User: What is the starting design, and how does it sit on its target?

Advisor: It is a 68-residue helical minibinder for a DUF1830 domain-containing protein from Cyanobacteriota.

Target sequence: MDLELSYKRYQLDIPRGIWQEFFAQLTDEHRGRLITVKQLDQELGDFNVLCQKPLFSITYDQPDHSNDLMVTVNRFLGTREAVYAHRIVSPQAVSIVTDEDGAIQSCTITDEDYAQTVISFQFQRLSPPGGF

Starting binder: MKEVVEALRKWFEEVSKKLSPEEAESLEKLLDEAEGKDEKELLEILGRVPNFMRIVFKAYIKYLIKQQ

The predicted pose of the binder on its target:
Amino acid sequence: MDLELSYKRYQLDIPRGIWQEFFAQLTDEHRGRLITVKQLDQELGDFNVLCQKPLFSITYDQPDHSNDLMVTVNRFLGTREAVYAHRIVSPQAVSIVTDEDGAIQSCTITDEDYAQTVISFQFQRLSPPGGF
Amino acid sequence: MKEVVEALRKWFEEVSKKLSPEEAESLEKLLDEAEGKDEKELLEILGRVPNFMRIVFKAYIKYLIKQQ
Repeated sequence: MDLELSYKRYQLDIPRGIWQEFFAQLTDEHRGRLITVKQLDQELGDFNVLCQKPLFSITYDQPDHSNDLMVTVNRFLGTREAVYAHRIVSPQAVSIVTDEDGAIQSCTITDEDYAQTVISFQFQRLSPPGGF
Repeated sequence: MKEVVEALRKWFEEVSKKLSPEEAESLEKLLDEAEGKDEKELLEILGRVPNFMRIVFKAYIKYLIKQQ
């Protein structure tokens, strides 16, 4: 009798040395997926910056350049034109939450002022088997 | 280059606390195996990396390739 229904989540800190490659890979794998971006700010409080917008790109520029992260979204699902960018200046830490299958649930970026930006990836519904 | 490898090993130590002994041993062997490998060997190892950490390992491989 096997009744194990395991639903593990992993919180993974992403080493700074691979941020550029990591966000490029994250972008390639998730472009067009709906994301919500929240900012947790000590003075302004918590608020949604982007709500359920198709991801266009997440890019990190090296410290000897701008040292920032850019989250860019499309206006509508299916367009290829980026219409809005959210900039995170001087990121200090990046972590993700993923499941056992490697499906990303969220990405949290902490800046030098300890403000947090949380990118939530909308769950993708699996297609039902053929014949229905 | 050595800094990224050390950071990946520290990351492994934290992740291993949440794994079974068998899973932790398997991951440690993969990390040991990855040291000193060429690009093609690293891509083969990627195929054996657990799914939940594959995106991190893939980013590391891309980093190594860019350094060449």

The binder's fourth helix does most of the work. Its Phe52 lies against target Tyr10, Leu12 and Glu100, Ile55 meets target Phe22 and Leu26, and Lys58, Lys62 and Lys66 face target Glu29, Gln25 and Glu21. The first helix adds contacts through Val4 and Trp11. All structures and outcomes here are computed, and only experiments could confirm them.

User: Each design is compared with its parent, the best so far. What do the binder swaps Phe52→Pro and Lys62→Glu do? Phe52 rests on target Tyr10, Leu12 and Glu100, while Lys62 touches target Glu21 and hydrogen-bonds to Gln25.

Advisor: The pair is expected to hurt, so the parent stays. Pro52 gives up target Leu12, which binder Met53 picks up, and Glu62 loses the hydrogen bond. An acid beside target Glu21 may be repelled, though the swaps cannot be judged separately.

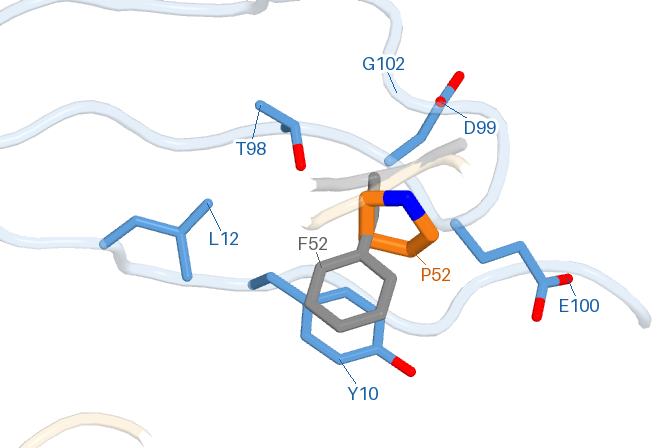
Phe52→Pro near target Tyr10, Leu12 and Glu100, with the old side chain gray, the new one orange and target residues blue. In every panel, a dashed line is a polar contact in that particular model; only those that persist from model to model count as bonds in the text.

User: What about Ala7→Ile and Val15→Trp? The old residues only graze target Pro15 and Leu12, respectively.

Advisor: This design scores below the parent. Trp15 reaches target Leu12 and Ile14, but Ile7 finds no lasting partner and binder Val4 leaves target Gly17. The added bulk may push the first helix out of place.

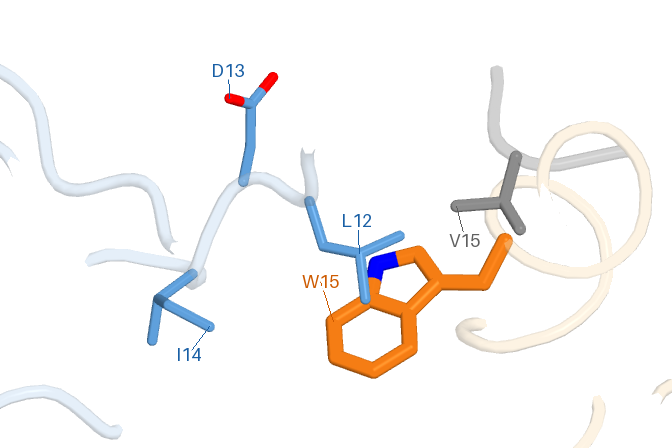
Val15→Trp beside target Leu12, Asp13 and Ile14.

User: And Leu19→Ile with Phe52→Tyr? Leu19 has no regular target contact, while Phe52 covers target Tyr10, Leu12 and Glu100.

Advisor: Predicted binding is essentially unchanged, and neither swap is kept. Ile19 stays clear of the target, and Tyr52 holds only target Tyr10. New contacts from binder Met53 and Ile55 may compensate.

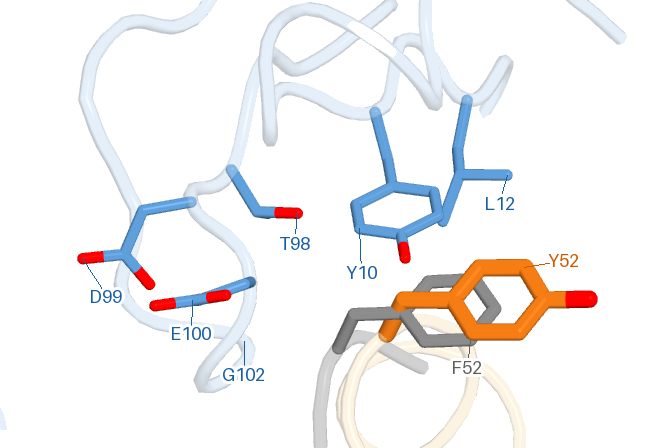
Phe52→Tyr near target Tyr10, Leu12 and Glu100.

User: How does Phe52→Leu fare with Lys66→Tyr? They replace that same ring and a lysine that forms a salt bridge with target Glu21.

Advisor: They are predicted to destabilize the complex severely and are dropped. The model cannot place this binder reliably, so there are no new contacts to interpret. Losing both an aromatic contact and a charge pair is a plausible cause.

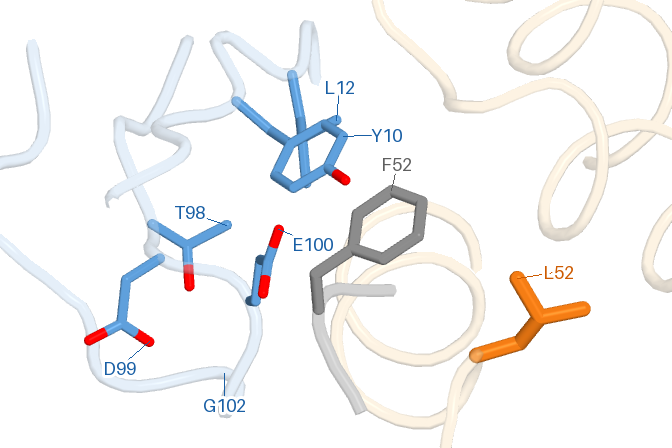
Phe52→Leu laid onto the parent's pose, near target Tyr10, Leu12 and Glu100.

User: What happens with Lys18→Gln and Asn51→Lys? Lys18 brushes target Gln11, and Asn51 sits against target Asp101.

Advisor: The modelled interaction gets stronger, and this becomes the parent. Gln18 lies against target Tyr10, Lys51 stays by Asp101, and binder Phe52 gains a backbone hydrogen bond to target Thr98. A positive charge plausibly suits this acidic loop, although no salt bridge appears and either swap could be responsible.

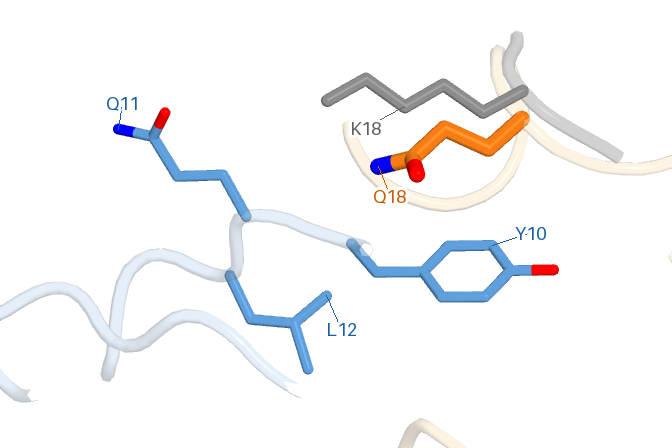
Lys18→Gln beside target Tyr10, Gln11 and Leu12.

User: Suppose Gln18→Lys is combined with Glu35→Lys. Gln18 touches target Tyr10, and Glu35 is in a loop with no stable target contact.

Advisor: The design scores level with the parent, which stays. Lys18 hydrogen-bonds to the backbone of target Gln11, while Lys35 remains uninvolved. This hints that Lys51 matters more than Gln18, though the loop swap clouds the comparison.

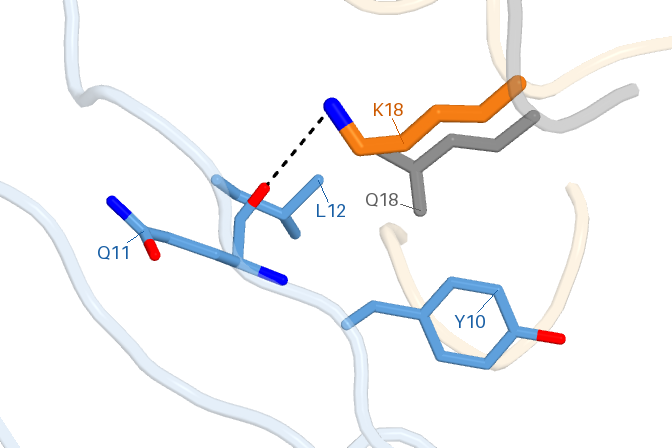
Gln18→Lys beside target Tyr10, Gln11 and Leu12.

User: What of Tyr60→Glu and Tyr63→Phe? Tyr60 skims target Ile18, and Tyr63 leans on target Ile18 and Glu21.

Advisor: These swaps are predicted to diminish binding and are discarded. Both new residues touch target Ile18, but Phe63 lets go of Glu21. Binder Lys58 loses its salt bridge to target Glu29, and the Thr98 hydrogen bond goes too. An extra acid near an acidic helix, or the missing hydroxyl, may unsettle the fit.

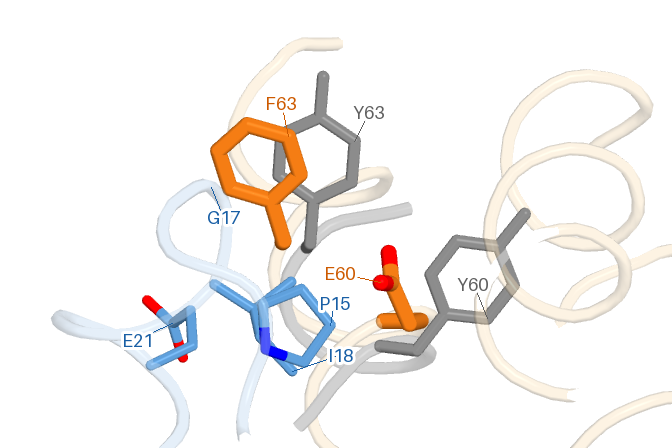
Tyr63→Phe and Tyr60→Glu near target Ile18 and Glu21.

User: Take Phe52→Tyr with Val56→Leu. Phe52 has its earlier contacts plus the bond to target Thr98, and Val56 lightly touches target Leu12, Ile14, Pro15 and Ile18.

Advisor: The modelled interaction gets weaker, so the parent stands. Leu56 presses against target Leu12, Ile14 and Phe22, while Tyr52 loses Leu12 and the Thr98 bond. Since Tyr52 is tolerated alongside Ile19, the larger Leu56 may be crowding the interface.

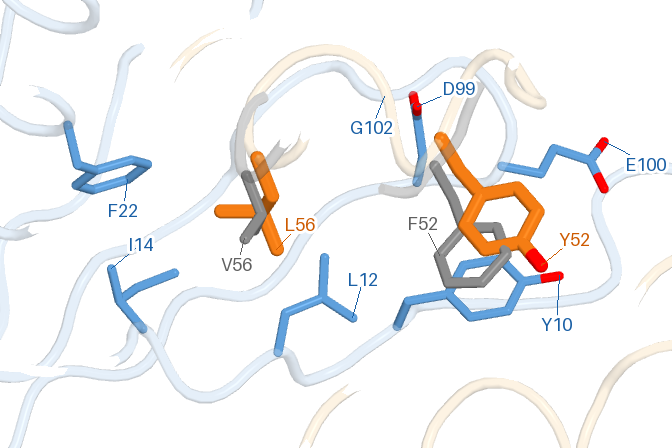
Phe52→Tyr and Val56→Leu among target Tyr10, Leu12, Ile14, Phe22 and Glu100.

User: How about Ala7→Gly and Phe52→Leu? Ala7 just reaches target Pro15, and Phe52 engages target Tyr10, Leu12, Thr98 and Glu100.

Advisor: The result scores far below the parent and is set aside. Gly7 has no lasting contact, and Leu52 merely brushes target Leu12, Thr98 and Gly102. Glycine can loosen a helix, but two large setbacks with Leu52 suggest that its branched shape fits poorly here.

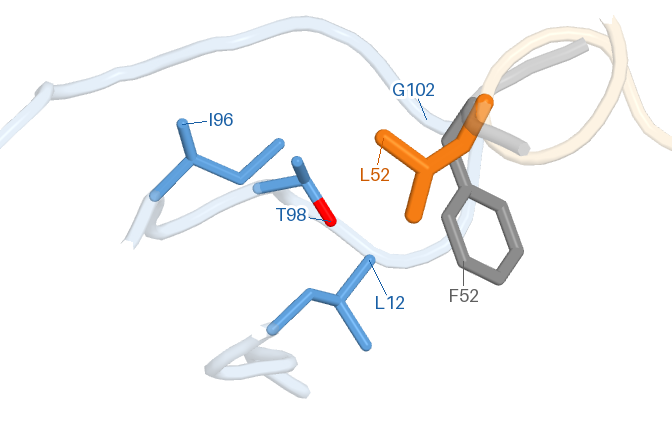
Phe52→Leu with the old binder laid onto the new pose, near target Leu12, Ile96, Thr98 and Gly102.

User: What do Gln18→Asn and Ala59→Phe bring? Gln18 meets target Tyr10, and Ala59 sits over target Glu21 and Phe22.

Advisor: No real change in binding is predicted, and the parent remains. Asn18 hydrogen-bonds to the backbone of target Gln11, Phe59 also reaches target Ile18 and Gln25, and binder Glu23 pairs with target Lys8. The Thr98 bond and the salt bridge to target Glu29 disappear, perhaps cancelling those gains.

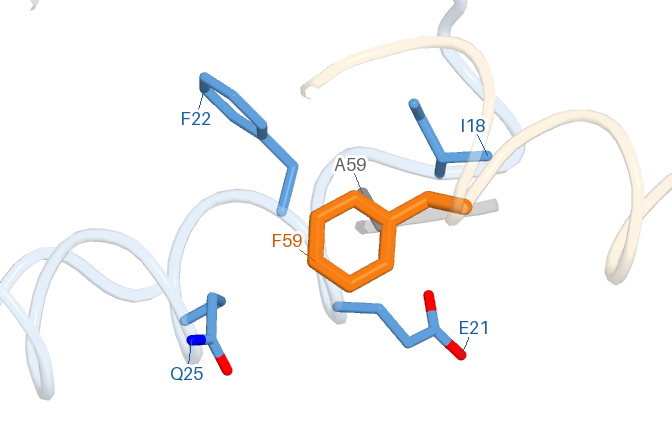
Ala59→Phe beside target Ile18, Glu21, Phe22 and Gln25.

User: And Trp11→Met with Phe52→Pro? Trp11 touches target Pro15 and hydrogen-bonds to the Asp13 backbone, while Phe52 still engages target Tyr10, Leu12, Thr98 and Glu100.

Advisor: Together they are predicted to boost binding, making this the new parent. Met11 lies along target Leu12 and Asp13, and Pro52 keeps all those partners except Leu12. Binder Ala7 and Leu8 settle onto target Pro15, and Leu19 onto target Tyr10. A slimmer side chain may let the first helix approach, and proline can suit a helix's start, but neither effect is isolated.

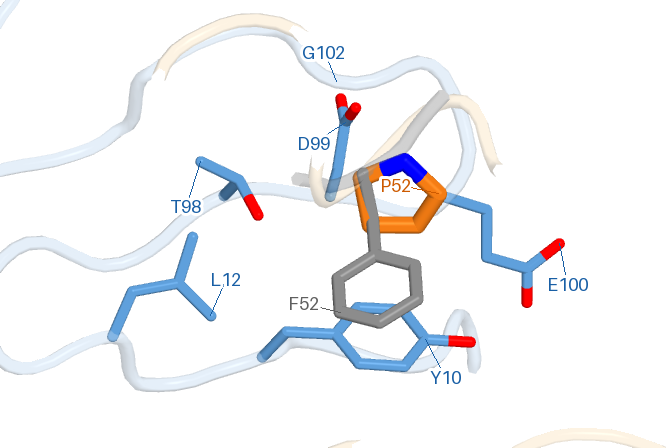
Phe52→Pro near target Tyr10, Thr98 and Glu100.

User: What comes of Pro52→Leu and Lys62→Glu? Pro52 contacts target Tyr10, Thr98 and Glu100. Lys62 touches target Glu21 and Gln25, and now forms a salt bridge with Asp28.

Advisor: The swaps are expected to hurt badly and are not kept. The binder shifts, neither new residue holds a target contact, and the first helix leaves target Pro15 and Gly17. Charge repulsion at Glu62 and a poor fit for Leu52 would both agree with the earlier designs.

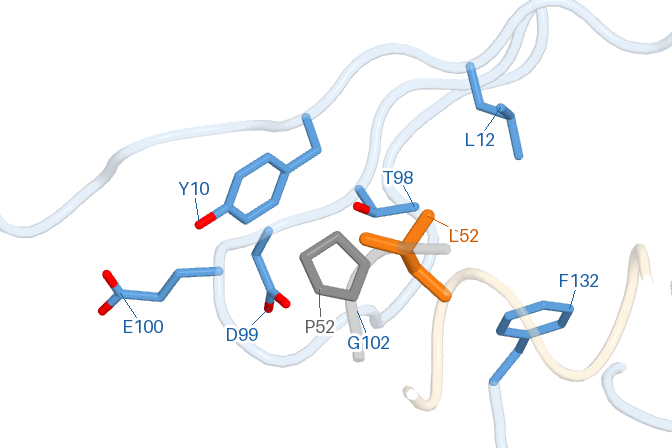
Pro52→Leu near target Tyr10, Leu12, Thr98 and Glu100.

User: How do Gln18→Asp and Pro52→Trp compare? Gln18 touches target Tyr10 and makes a backbone hydrogen bond to target Lys8, and Pro52 sits as before.

Advisor: The modelled interaction holds about steady, leaving the parent in place. Trp52 keeps proline's contacts and adds target Leu12, while Asp18 only grazes target Lys8. Backbone hydrogen bonds from binder Ile55 and Ala59 to target Gln25 are lost. The site apparently has room for a large ring.

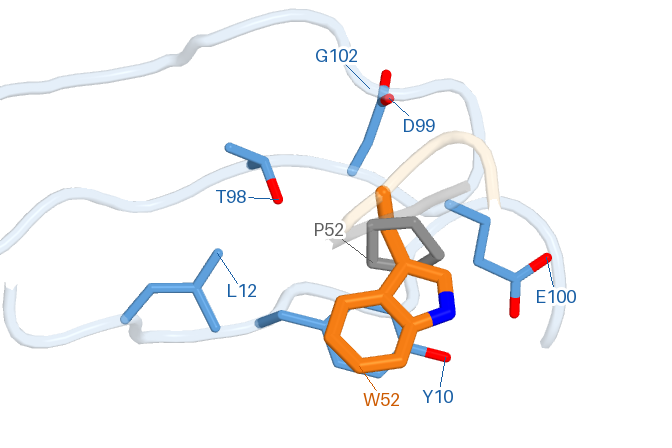
Pro52→Trp near target Tyr10, Leu12, Thr98 and Glu100.

User: What about Leu8→Met and Ile55→Leu? Leu8 rests on target Pro15. Ile55 touches target Phe22, Ile96 and Ile104, with a backbone hydrogen bond to Gln25.

Advisor: This pair is predicted to stabilize the complex, and both swaps carry forward. Met8 stays on target Pro15, while Leu55 lies against target Phe22, Gln25 and Leu26. Binder Val56 gains target Ile14, and Lys62 hydrogen-bonds to target Gln25. Leucine may fit the target helix more closely, though Met8 could contribute too.

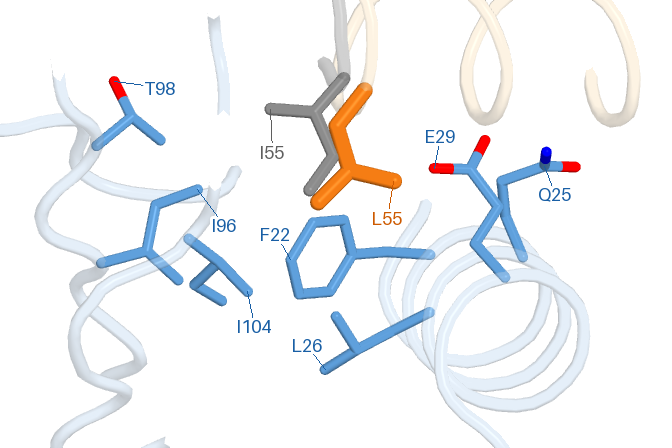
Ile55→Leu among target Phe22, Gln25, Leu26, Ile96 and Ile104.

User: And Met8→Leu with Met11→His? Both methionines lie against target Pro15 in this parent.

Advisor: The modelled interaction gets much weaker, so the methionines stay. Leu8 still touches target Pro15, but His11 moves to target Asp13, and binder Lys62 loses its hydrogen bond to target Gln25. Earlier parents carry Leu8, so the likelier cause is a polar histidine on a largely nonpolar patch.

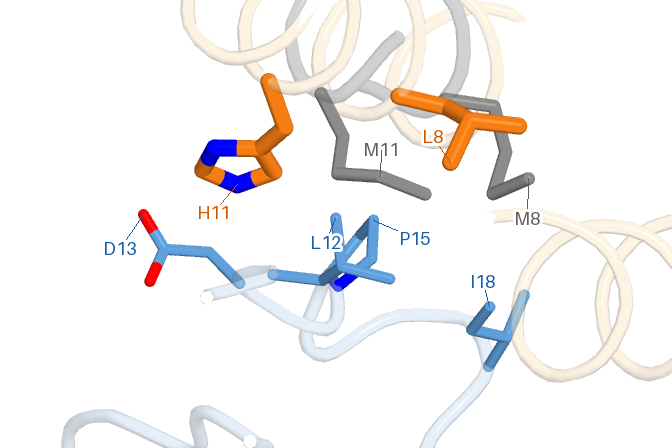
Met11→His and Met8→Leu near target Leu12, Asp13, Pro15 and Ile18.

User: What do Ala7→Ser and Leu27→Val do? Ala7 touches target Pro15, while Leu27, in the second helix, has no consistent target contact.

Advisor: They are expected to make little difference and are not adopted. Ser7 keeps target Pro15 and Val27 stays off the interface, though binder Met53 loses target Leu12. Serine is probably small enough to stand in for alanine.

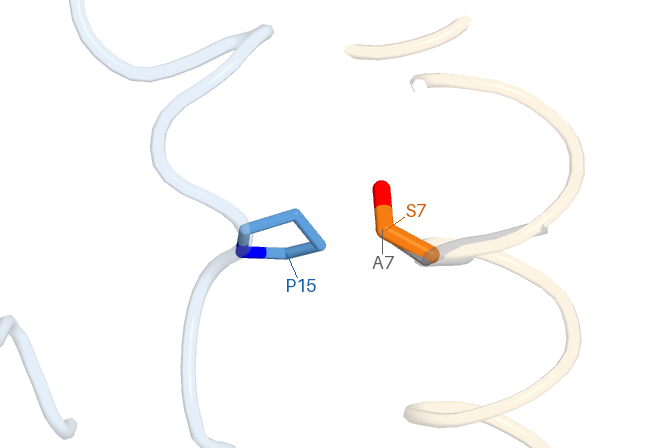
Ala7→Ser beside target Pro15.

User: And Ala7→Ser with Met53→Val? Ala7 is on target Pro15, and Met53 is on target Leu12.

Advisor: This design scores about the same as the parent, which is retained. Both new residues keep those contacts. Binder Met8 gains target Ile18 and Leu55 gains target Ile104, perhaps offsetting the loss of Lys62's bonds to target Gln25 and Asp28.

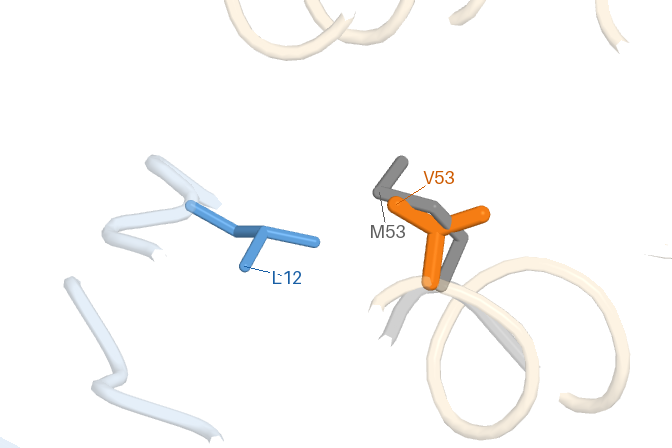
Met53→Val beside target Leu12.

User: Which design comes out best?

Advisor: The one combining Leu8→Met, Trp11→Met, Lys18→Gln, Asn51→Lys, Phe52→Pro and Ile55→Leu. It scores far above the start, with a confidently predicted interface.

Final binder: MKEVVEAMRKMFEEVSKQLSPEEAESLEKLLDEAEGKDEKELLEILGRVPKPMRLVFKAYIKYLIKQQ

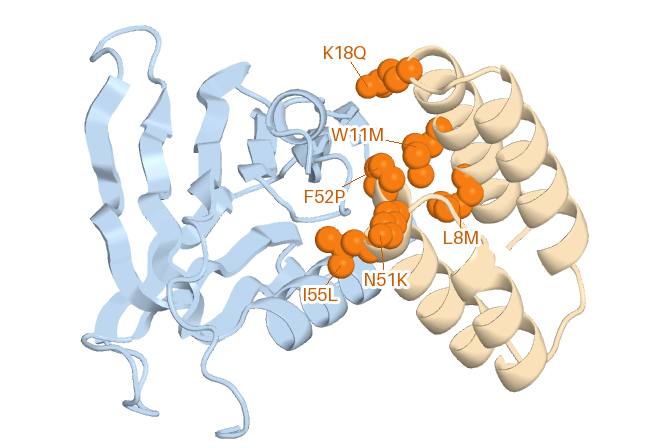
The whole final complex, with the target pale blue, the binder pale orange and side chains that differ from the start as orange spheres.

User: So what does this target want from a binder?

Advisor: The predictions favor a nonpolar center with positive charges along its edge, though paired swaps make each preference an inference. On the fourth helix, binder Leu55 and Val56 cover target Phe22, Leu26 and Ile14, and Tyr63 meets target Ile18 and Glu21. Position 52 accepts proline or an aromatic ring against target Tyr10. Lysines at binder positions 51, 58, 62 and 66 face target Asp101, Glu29, Asp28 and Glu21, respectively.

On the first helix, the predictions favor a small residue at 7 and methionines at 8 and 11 around target Pro15, while position 18 tolerates several polar side chains. They argue most strongly against leucine at 52, glutamate at 62 and histidine at 11, and more tentatively against added bulk at 7, 15 or 56 and replacing the tyrosines at 60 and 63.